A minibinder against an AraC family transcriptional regulator

The target, an AraC family transcriptional regulator from Bacteroidales, or possibly one domain of it: MNYLTIHISISVEAVAKEIYATAALRHSIAPVDSPVPELLTPGHRNALIPVIRASFLRVALDAVGSIESIHPGEDTEMLMPLSVRVPATTTDGAAATMRHAVERAIASATLLTCYAGIDPGAASEFAIHLNRDLDTIRLLMPPAITPPRITPSS

The starting design, an 84-residue minibinder: SGRILRMLKRFVDSLLRSRVSARAIALEVNSLITAYRNRYRNGAAARELARMLRRVLRRMRRDGASESLIRQTERVLRETEALR

The predicted pose of the binder on its target:
């Protein structure tokens, strides 16, 4: 099977924007004294960035089938490159779809971290979202097909 | 995989130096190490991964992280040590 390399540039800002929007919506429709972390606003960007970068690496290791290179970045780097091997039959425009799926998964993973142990309902919801997002990534960026290795058992 | 292990070590070091809470650090490191183990199953890495988890546990105990999260992190440590 023939493969090609797709280069994806993940934006820390795009992930953060999705996190802020999700947290803001959840806060605006919360019906009771919800323990919503106020940390999920643009003013708390510096506390979120390290978690976003760690979540990117975690998402990639969990779900991206064939990683050629990954750079979660440091300090002020706001773009996080990911290069993946995918089947040569992959269509034009797939890179944008793959980028959005990865960005969404990172946001879900970060939100899970933010709410876990604080708001069990929110954490459960984001865990479900994360699992769905990881499945989408596995579908879009499957592992390379390798013939099974026959190993004698004793 | 050696490059990814070095990158993972850098992230754990960075998280431990950050203003991120011990709770959040533990959740991310537990997930990262579990993802690494599942992907590579690299027994040679087990000692280094365990060292990272012990550093996180020390921070968690110092900062008073929940007993449930400490037990979860200890389980990840035991699973990591068993890899070797």
């Amino acid at each position: 099977m023939n493969y090609l390399t797709i280069h994806i540039s993940i934006s820390v800002e795009a992930v953060a924007k999705e996190i802020y929007a999700t947290a803001a919506l959840r806060h605006s429709i919360a019906p009771v004294d919800s323990p919503v972390p106020e940390l999920l606003t643009p003013g708390h960007r510096n506390a979120l960035i390290p978690v976003i970068r760690a979540s990117f690496l975690r998402v990639a290791l969990d779900a991206v089938g064939s990683i050629e290179s990954i750079h979660p970045g440091e300090d002020t780097e706001m773009l996080m490159p990911l290069s993946v091997r995918v089947p040569a039959t992959t269509t034009d425009g797939a890179a944008a779809t793959m980028r959005h799926a990865v960005e969404r998964a990172i946001a879900s993973a970060t939100l899970l971290t933010c709410y876990a142990g604080i708001d069990p309902g929110a954490a459960s919801e984001f865990a479900i979202h994360l699992n769905r997002d990881l499945d989408t990534i596995r579908l879009l960026m499957p592992p390379a097909i390798t013939p099974p290795r026959i190993t004698p058992s004793s | 995989s050696g490059r990814i292990l070095r990158m993972l070590k850098r992230f754990v070091d960075s998280l431990l130096r950050s203003r991120v809470s011990a709770r959040a650090i533990a959740l991310e490191v537990n997930s990262l190490i579990t993802a690494y183990r599942n992907r590579y199953r690299n027994g040679a890495a087990a000692r280094e991964l365990a060292r990272m988890l012990r550093r996180v546990l020390r921070r968690m105990r110092r900062d008073g992280a929940s007993e449930s999260l400490i037990r979860q992190t200890e389980r990840v440590l035991r699973e990591t040590e068993a890899l070797r």

The site centred on a helical stretch of the target, where nonpolar P50, V51, A54, L57 and L61 lay among R53 and R58. It also took in the V64–D75 segment and the T113–I118 region. The binder met it with its first two helices and their connecting loop. All structures and outcomes described here are unverified computed predictions, not measurements.

In the first trial, introducing E28->D into the binder's second helix increased its predicted affinity. E28 had rested against target V51, A54 and T113 and hydrogen-bonded to S55 and T113, whereas the shorter aspartate kept only the A54 contact. These losses did not explain the gain. The variant became the running best.

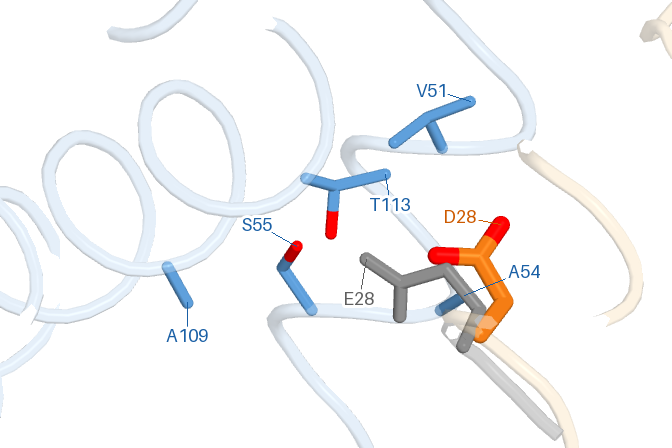
E28->D near target V51, A54, S55 and T113, with the old side chain gray, the new one orange and target residues blue. Here and below, any dashes link polar atoms that lie close in one sampled model; the description keeps to bonds found in a majority of the models.

In the next trial, R3->E in the first helix was detrimental to predicted binding. The arginine had hydrogen-bonded to the backbone of target E68, but glutamate found no lasting partner. It cannot donate such a bond, and its charge may have been unwelcome near E68.

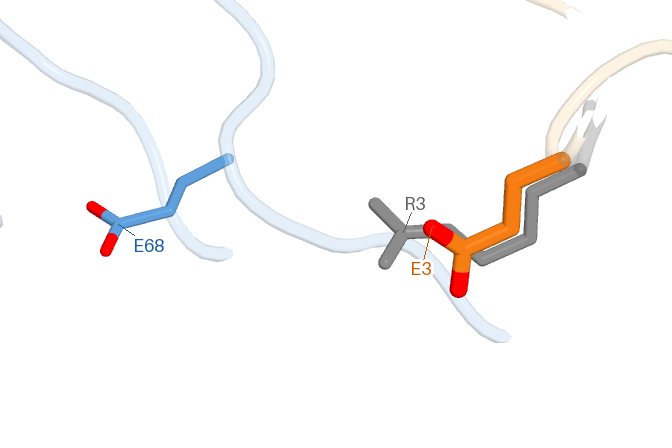
R3->E beside target E68.

Following R39->H in the second helix, the modelled complex was far less stable. R39 had hydrogen-bonded to the backbone of target L61, V64 and G65 while lying against L61 and I67. Histidine retained only the L61 contact, and binder R23 also lost its bond to target C114. Arginine's reach and multiple donors probably suited this cluster of backbone groups as a short ring could not.

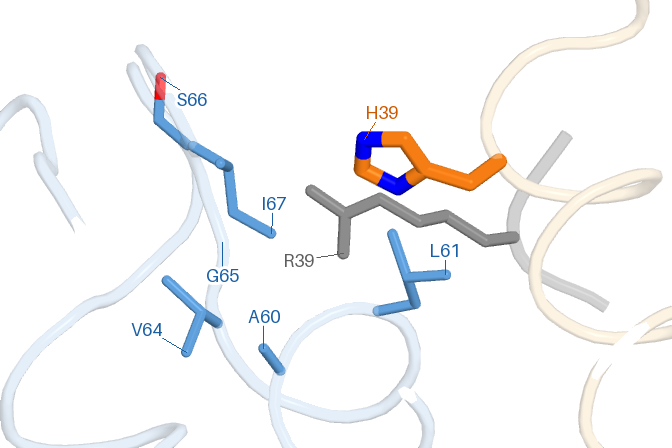
R39->H with target L61, V64, G65 and I67.

Pairing R10->N in the first helix with R23->E in the second brought a steep decline in predicted binding, with no reliable placement of the binder. R10 had only grazed target E74, but R23 had bonded to the backbone of T113, C114 and A116 and leaned on I118. Losing those bonds was a likely cause, although the swaps were not tested separately.

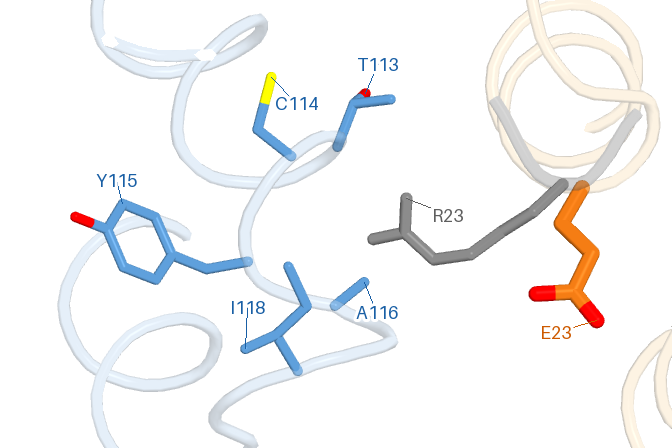
R23->E with target T113, C114, A116 and I118.

The interface after R10->Q and the loop swap S21->M was predicted to be far less stable, and its arrangement was uncertain. Methionine could not replace serine's hydrogen bond to target E38, and glutamine removed a positive charge near target E74. Either change might have been responsible.

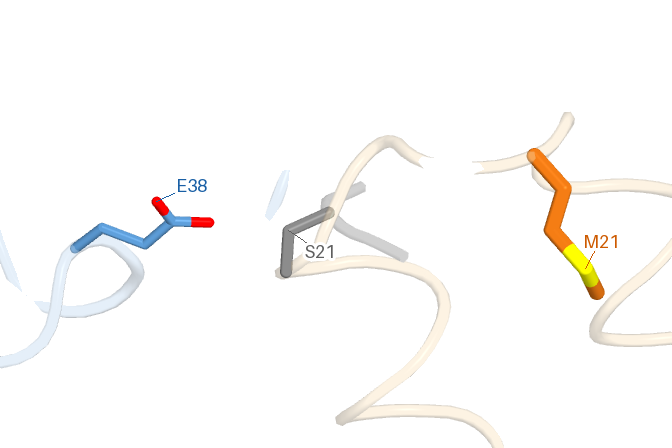
S21->M near target E38, with the variant overlaid on the earlier design's pose.

Introducing D28->E and R39->I together sharply decreased predicted affinity and left no dependable binding mode. The first swap restored the original glutamate, already less favored than aspartate against target A54. The second removed the side chain that bonded to the backbone of target L61, V64 and G65. Since the starting design had bound in the model with E28, isoleucine was the stronger suspect.

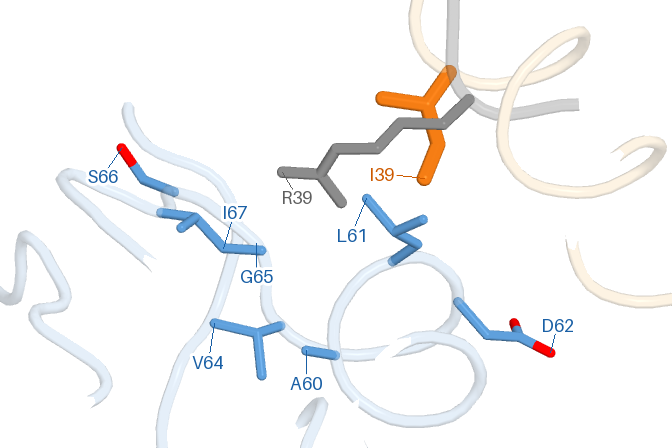
R39->I with target L61, V64, G65 and I67.

For predicted binding, A35->M in the second helix was highly detrimental. Alanine had sat against target L61, and with methionine the binder could not be placed with confidence. There was probably too little room for a longer side chain, even a nonpolar one.

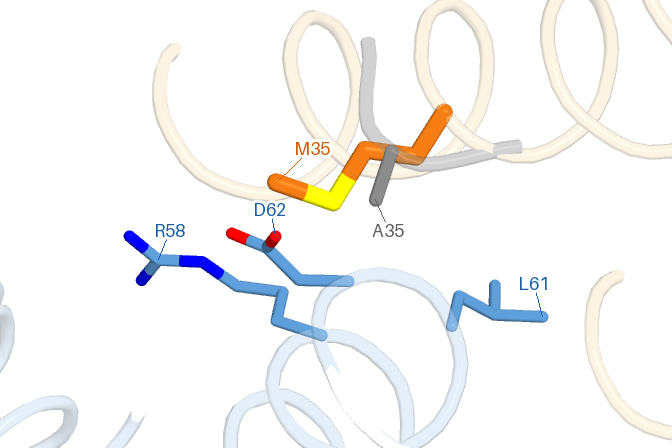
A35->M with target R58, L61 and D62.

Following V20->M in the loop and L32->A in the second helix, the modelled complex was much less stable and had no clear geometry. V20 had fitted against target A47 and P50, and L32 had covered A54, L57 and R58. Methionine may have crowded one patch, or alanine left a hollow over the other.

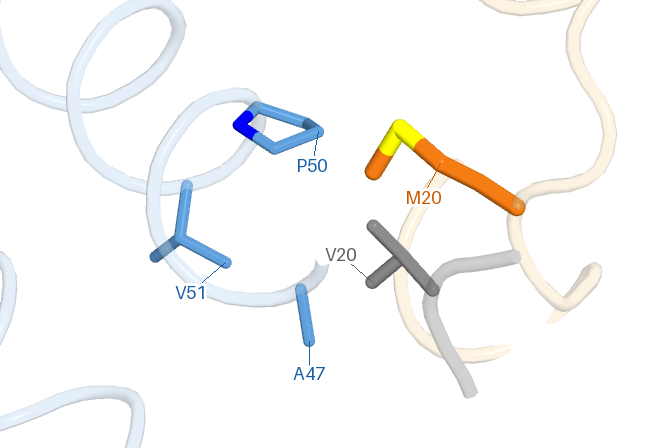
V20->M with target A47, P50 and V51.

Combining I4->V in the first helix with R23->Q produced a large fall in predicted binding. Valine settled against target L61, which isoleucine had only brushed. Glutamine, however, merely skimmed target G117, giving up arginine's backbone bonds to T113, C114 and A116 and its contact with I118. This again pointed to R23, without isolating it.

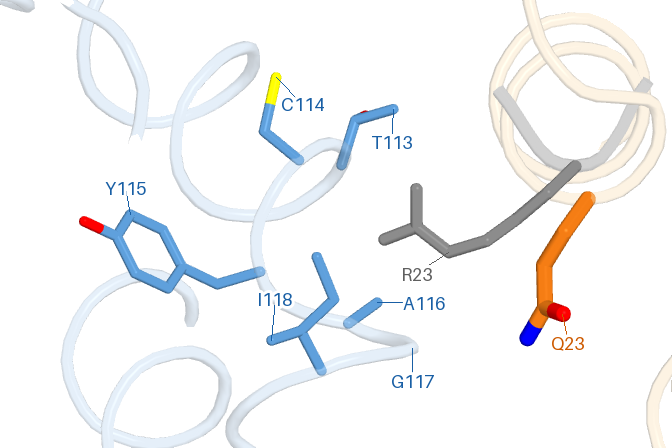
R23->Q with target T113, C114, A116, G117 and I118.

The interface after S31->P was far less stable in the prediction, with no trustworthy pose. Serine had lain against target R58 from within the second helix. Proline lacks the backbone NH needed for helical hydrogen bonding and may have distorted this binding helix.

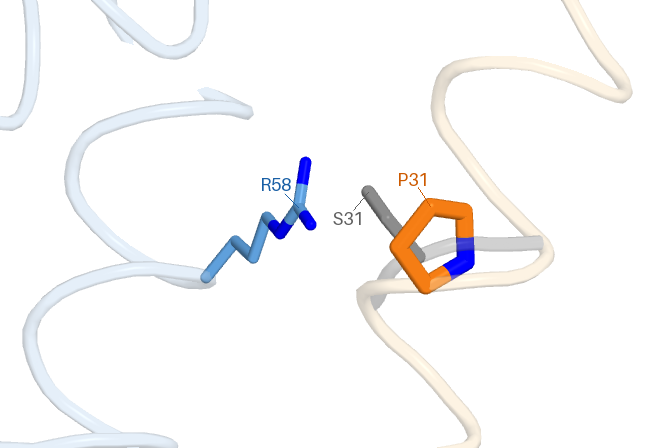
S31->P beside target R58.

Introducing Y40->F into the second helix greatly decreased predicted affinity. The binder adopted a different pose, in which phenylalanine made no persistent target contact. Only a hydroxyl had been removed, and the tyrosine's light touch on target L61 did not account for so large an effect.

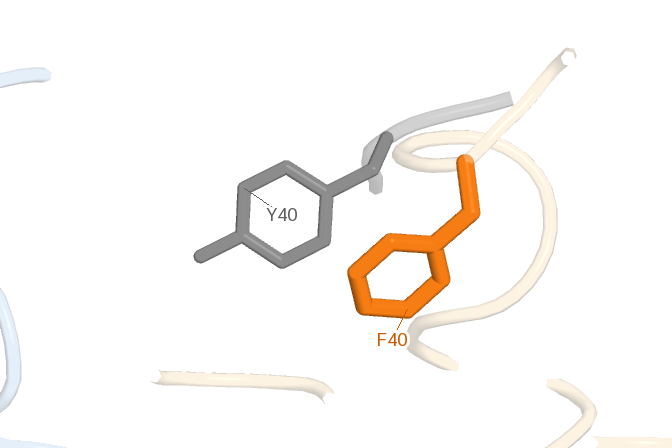
Y40->F, with the old binder overlaid on the new pose and no target residue near enough to draw.

For predicted binding, the first-helix pair F11->Q and S14->R was beneficial. F11 had spread across target R53, A54, L57 and P72, and glutamine kept only P72. Where serine had lacked a regular partner, R14 formed a salt bridge with target D75, bonded to the backbone of G73 and lay along P50 and R53, despite the latter's like charge. Elsewhere, binder I4 gained contact with target L61, L15 with V51, and D28 a hydrogen bond to T113, while M7 lost L57 and V20 lost P50. The new polar bonds plausibly outweighed the lost packing, though neither swap was tested alone. Both joined D28 in the running best.

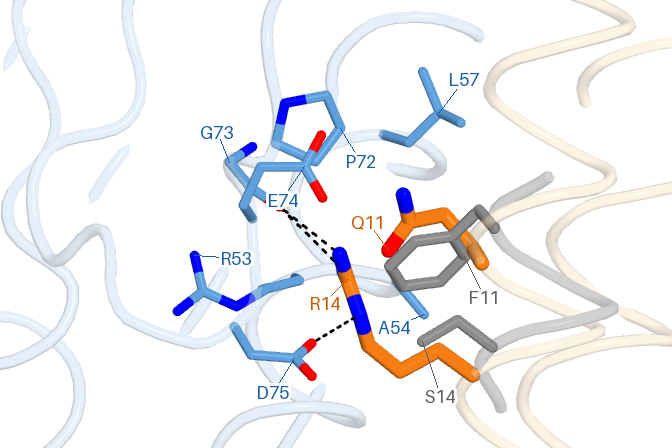
F11->Q and S14->R with target R53, L57, P72, G73 and D75.

Following L8->I in the first helix, the modelled complex was about equally stable. Leucine had grazed target L57, and isoleucine grazed both L57 and L61. This marginal contact seemed to suit either isomer, and the running best kept leucine.

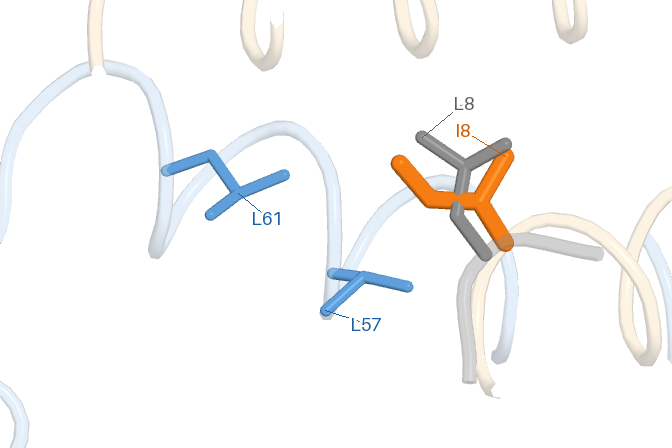
L8->I with target L57 and L61.

Making L8->E and S31->Y together gave a severe decline in predicted binding and no credible pose. Glutamate put a charge near nonpolar target L57, while tyrosine put a bulky ring where serine had fitted against R58. Either could have disrupted the fit.

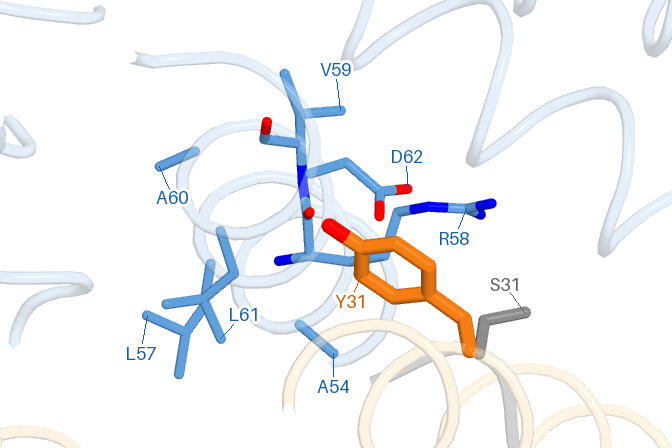
S31->Y with target A54, L57, R58 and L61, the variant overlaid on the earlier design's pose.

The interface after Y36->F in the second helix was predicted to be about as stable as before. The ring's contact with target L61 became lighter, but the hydroxyl appeared dispensable here. The swap was not carried forward.

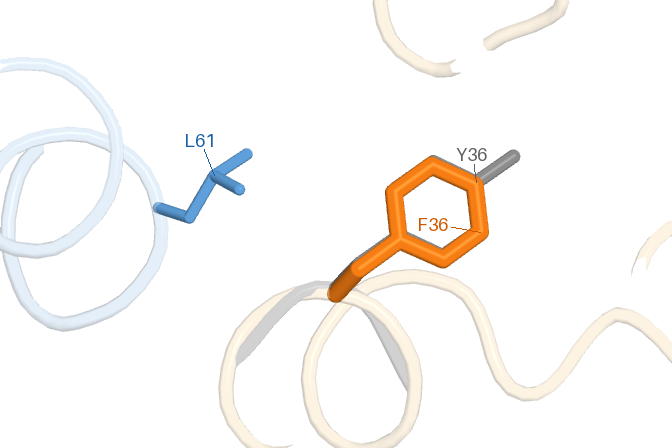
Y36->F beside target L61.

Introducing R39->Y and Y40->F together decreased predicted affinity drastically, leaving the binder's position unresolved. Tyrosine was unlikely to reproduce arginine's bonds to the backbone of target L61, V64 and G65. However, Y40->F, beside L61, had already been damaging alone, so the share due to position 39 was unclear.

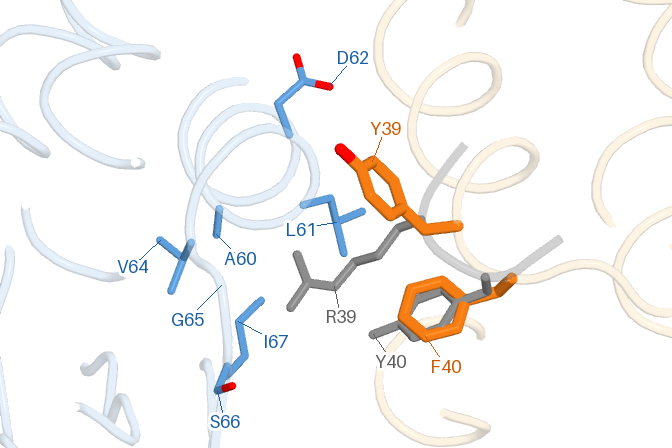
R39->Y and Y40->F with target L61, V64, G65 and I67, the variant overlaid on the earlier design's pose.

For predicted binding, R14->I with the loop swap S18->W was detrimental. Isoleucine rested on target E74 but gave up the D75 salt bridge, the G73 bond and the contacts with P50 and R53. Tryptophan lay more fully on target P50 than serine had, and binder Q11 picked up a bond to the G73 backbone, but L15 lost target V51 and V20 lost both A47 and V51. The result fitted a useful role for R14, although the tryptophan might also have unsettled the loop.

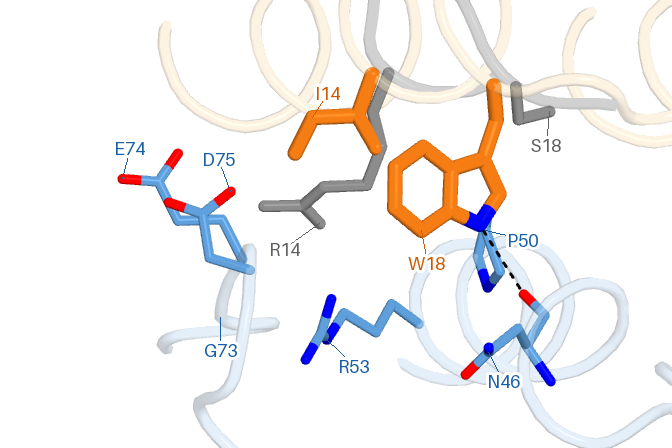
R14->I and S18->W with target P50, R53, G73, E74 and D75.

The best design overall carried E28->D, F11->Q and S14->R. It was predicted to bind far better than the start, with a confidently modelled interface.

Its sequence: SGRILRMLKRQVDRLLRSRVSARAIALDVNSLITAYRNRYRNGAAARELARMLRRVLRRMRRDGASESLIRQTERVLRETEALR

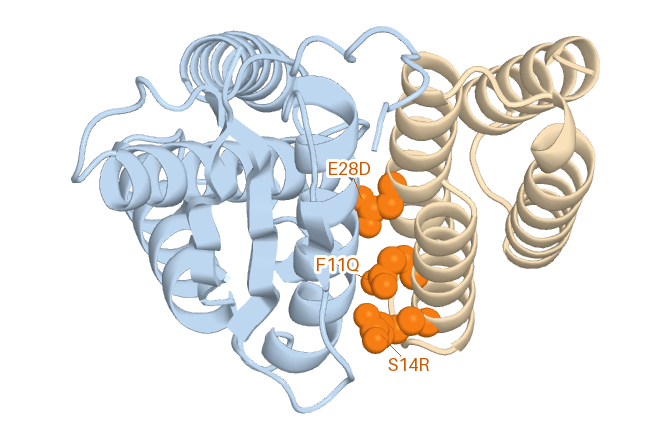
The whole final complex, with the target pale blue, the binder pale orange and side chains that differ from the start as orange spheres.

The predictions favored a nonpolar centre flanked by binder arginines that reached target backbone and acidic groups. R39 bonded to target L61, V64 and G65; R23 to T113, C114, A116 and E38; and R14, introduced alongside Q11, to G73 and D75. Binder R10 paired with target E74 and S21 with E38, while R3 was preferred to glutamate. Of these positions, only 3 and 39 were changed alone.

Between them, the modelled interface relied on nonpolar binder side chains: I4 on target L61, M7 on I70 and P72, L15 and V20 around V51, L27 on T113 and A116, and L32 on L57 and R58. The predictions preferred aspartate to glutamate at binder position 28, small residues at 31 and 35, and tyrosine at 40, while tolerating isoleucine at 8 and phenylalanine at 36. They argued against replacing the interface arginines, adding bulk where the second helix lay close to target R58 and L61, and putting proline within that helix.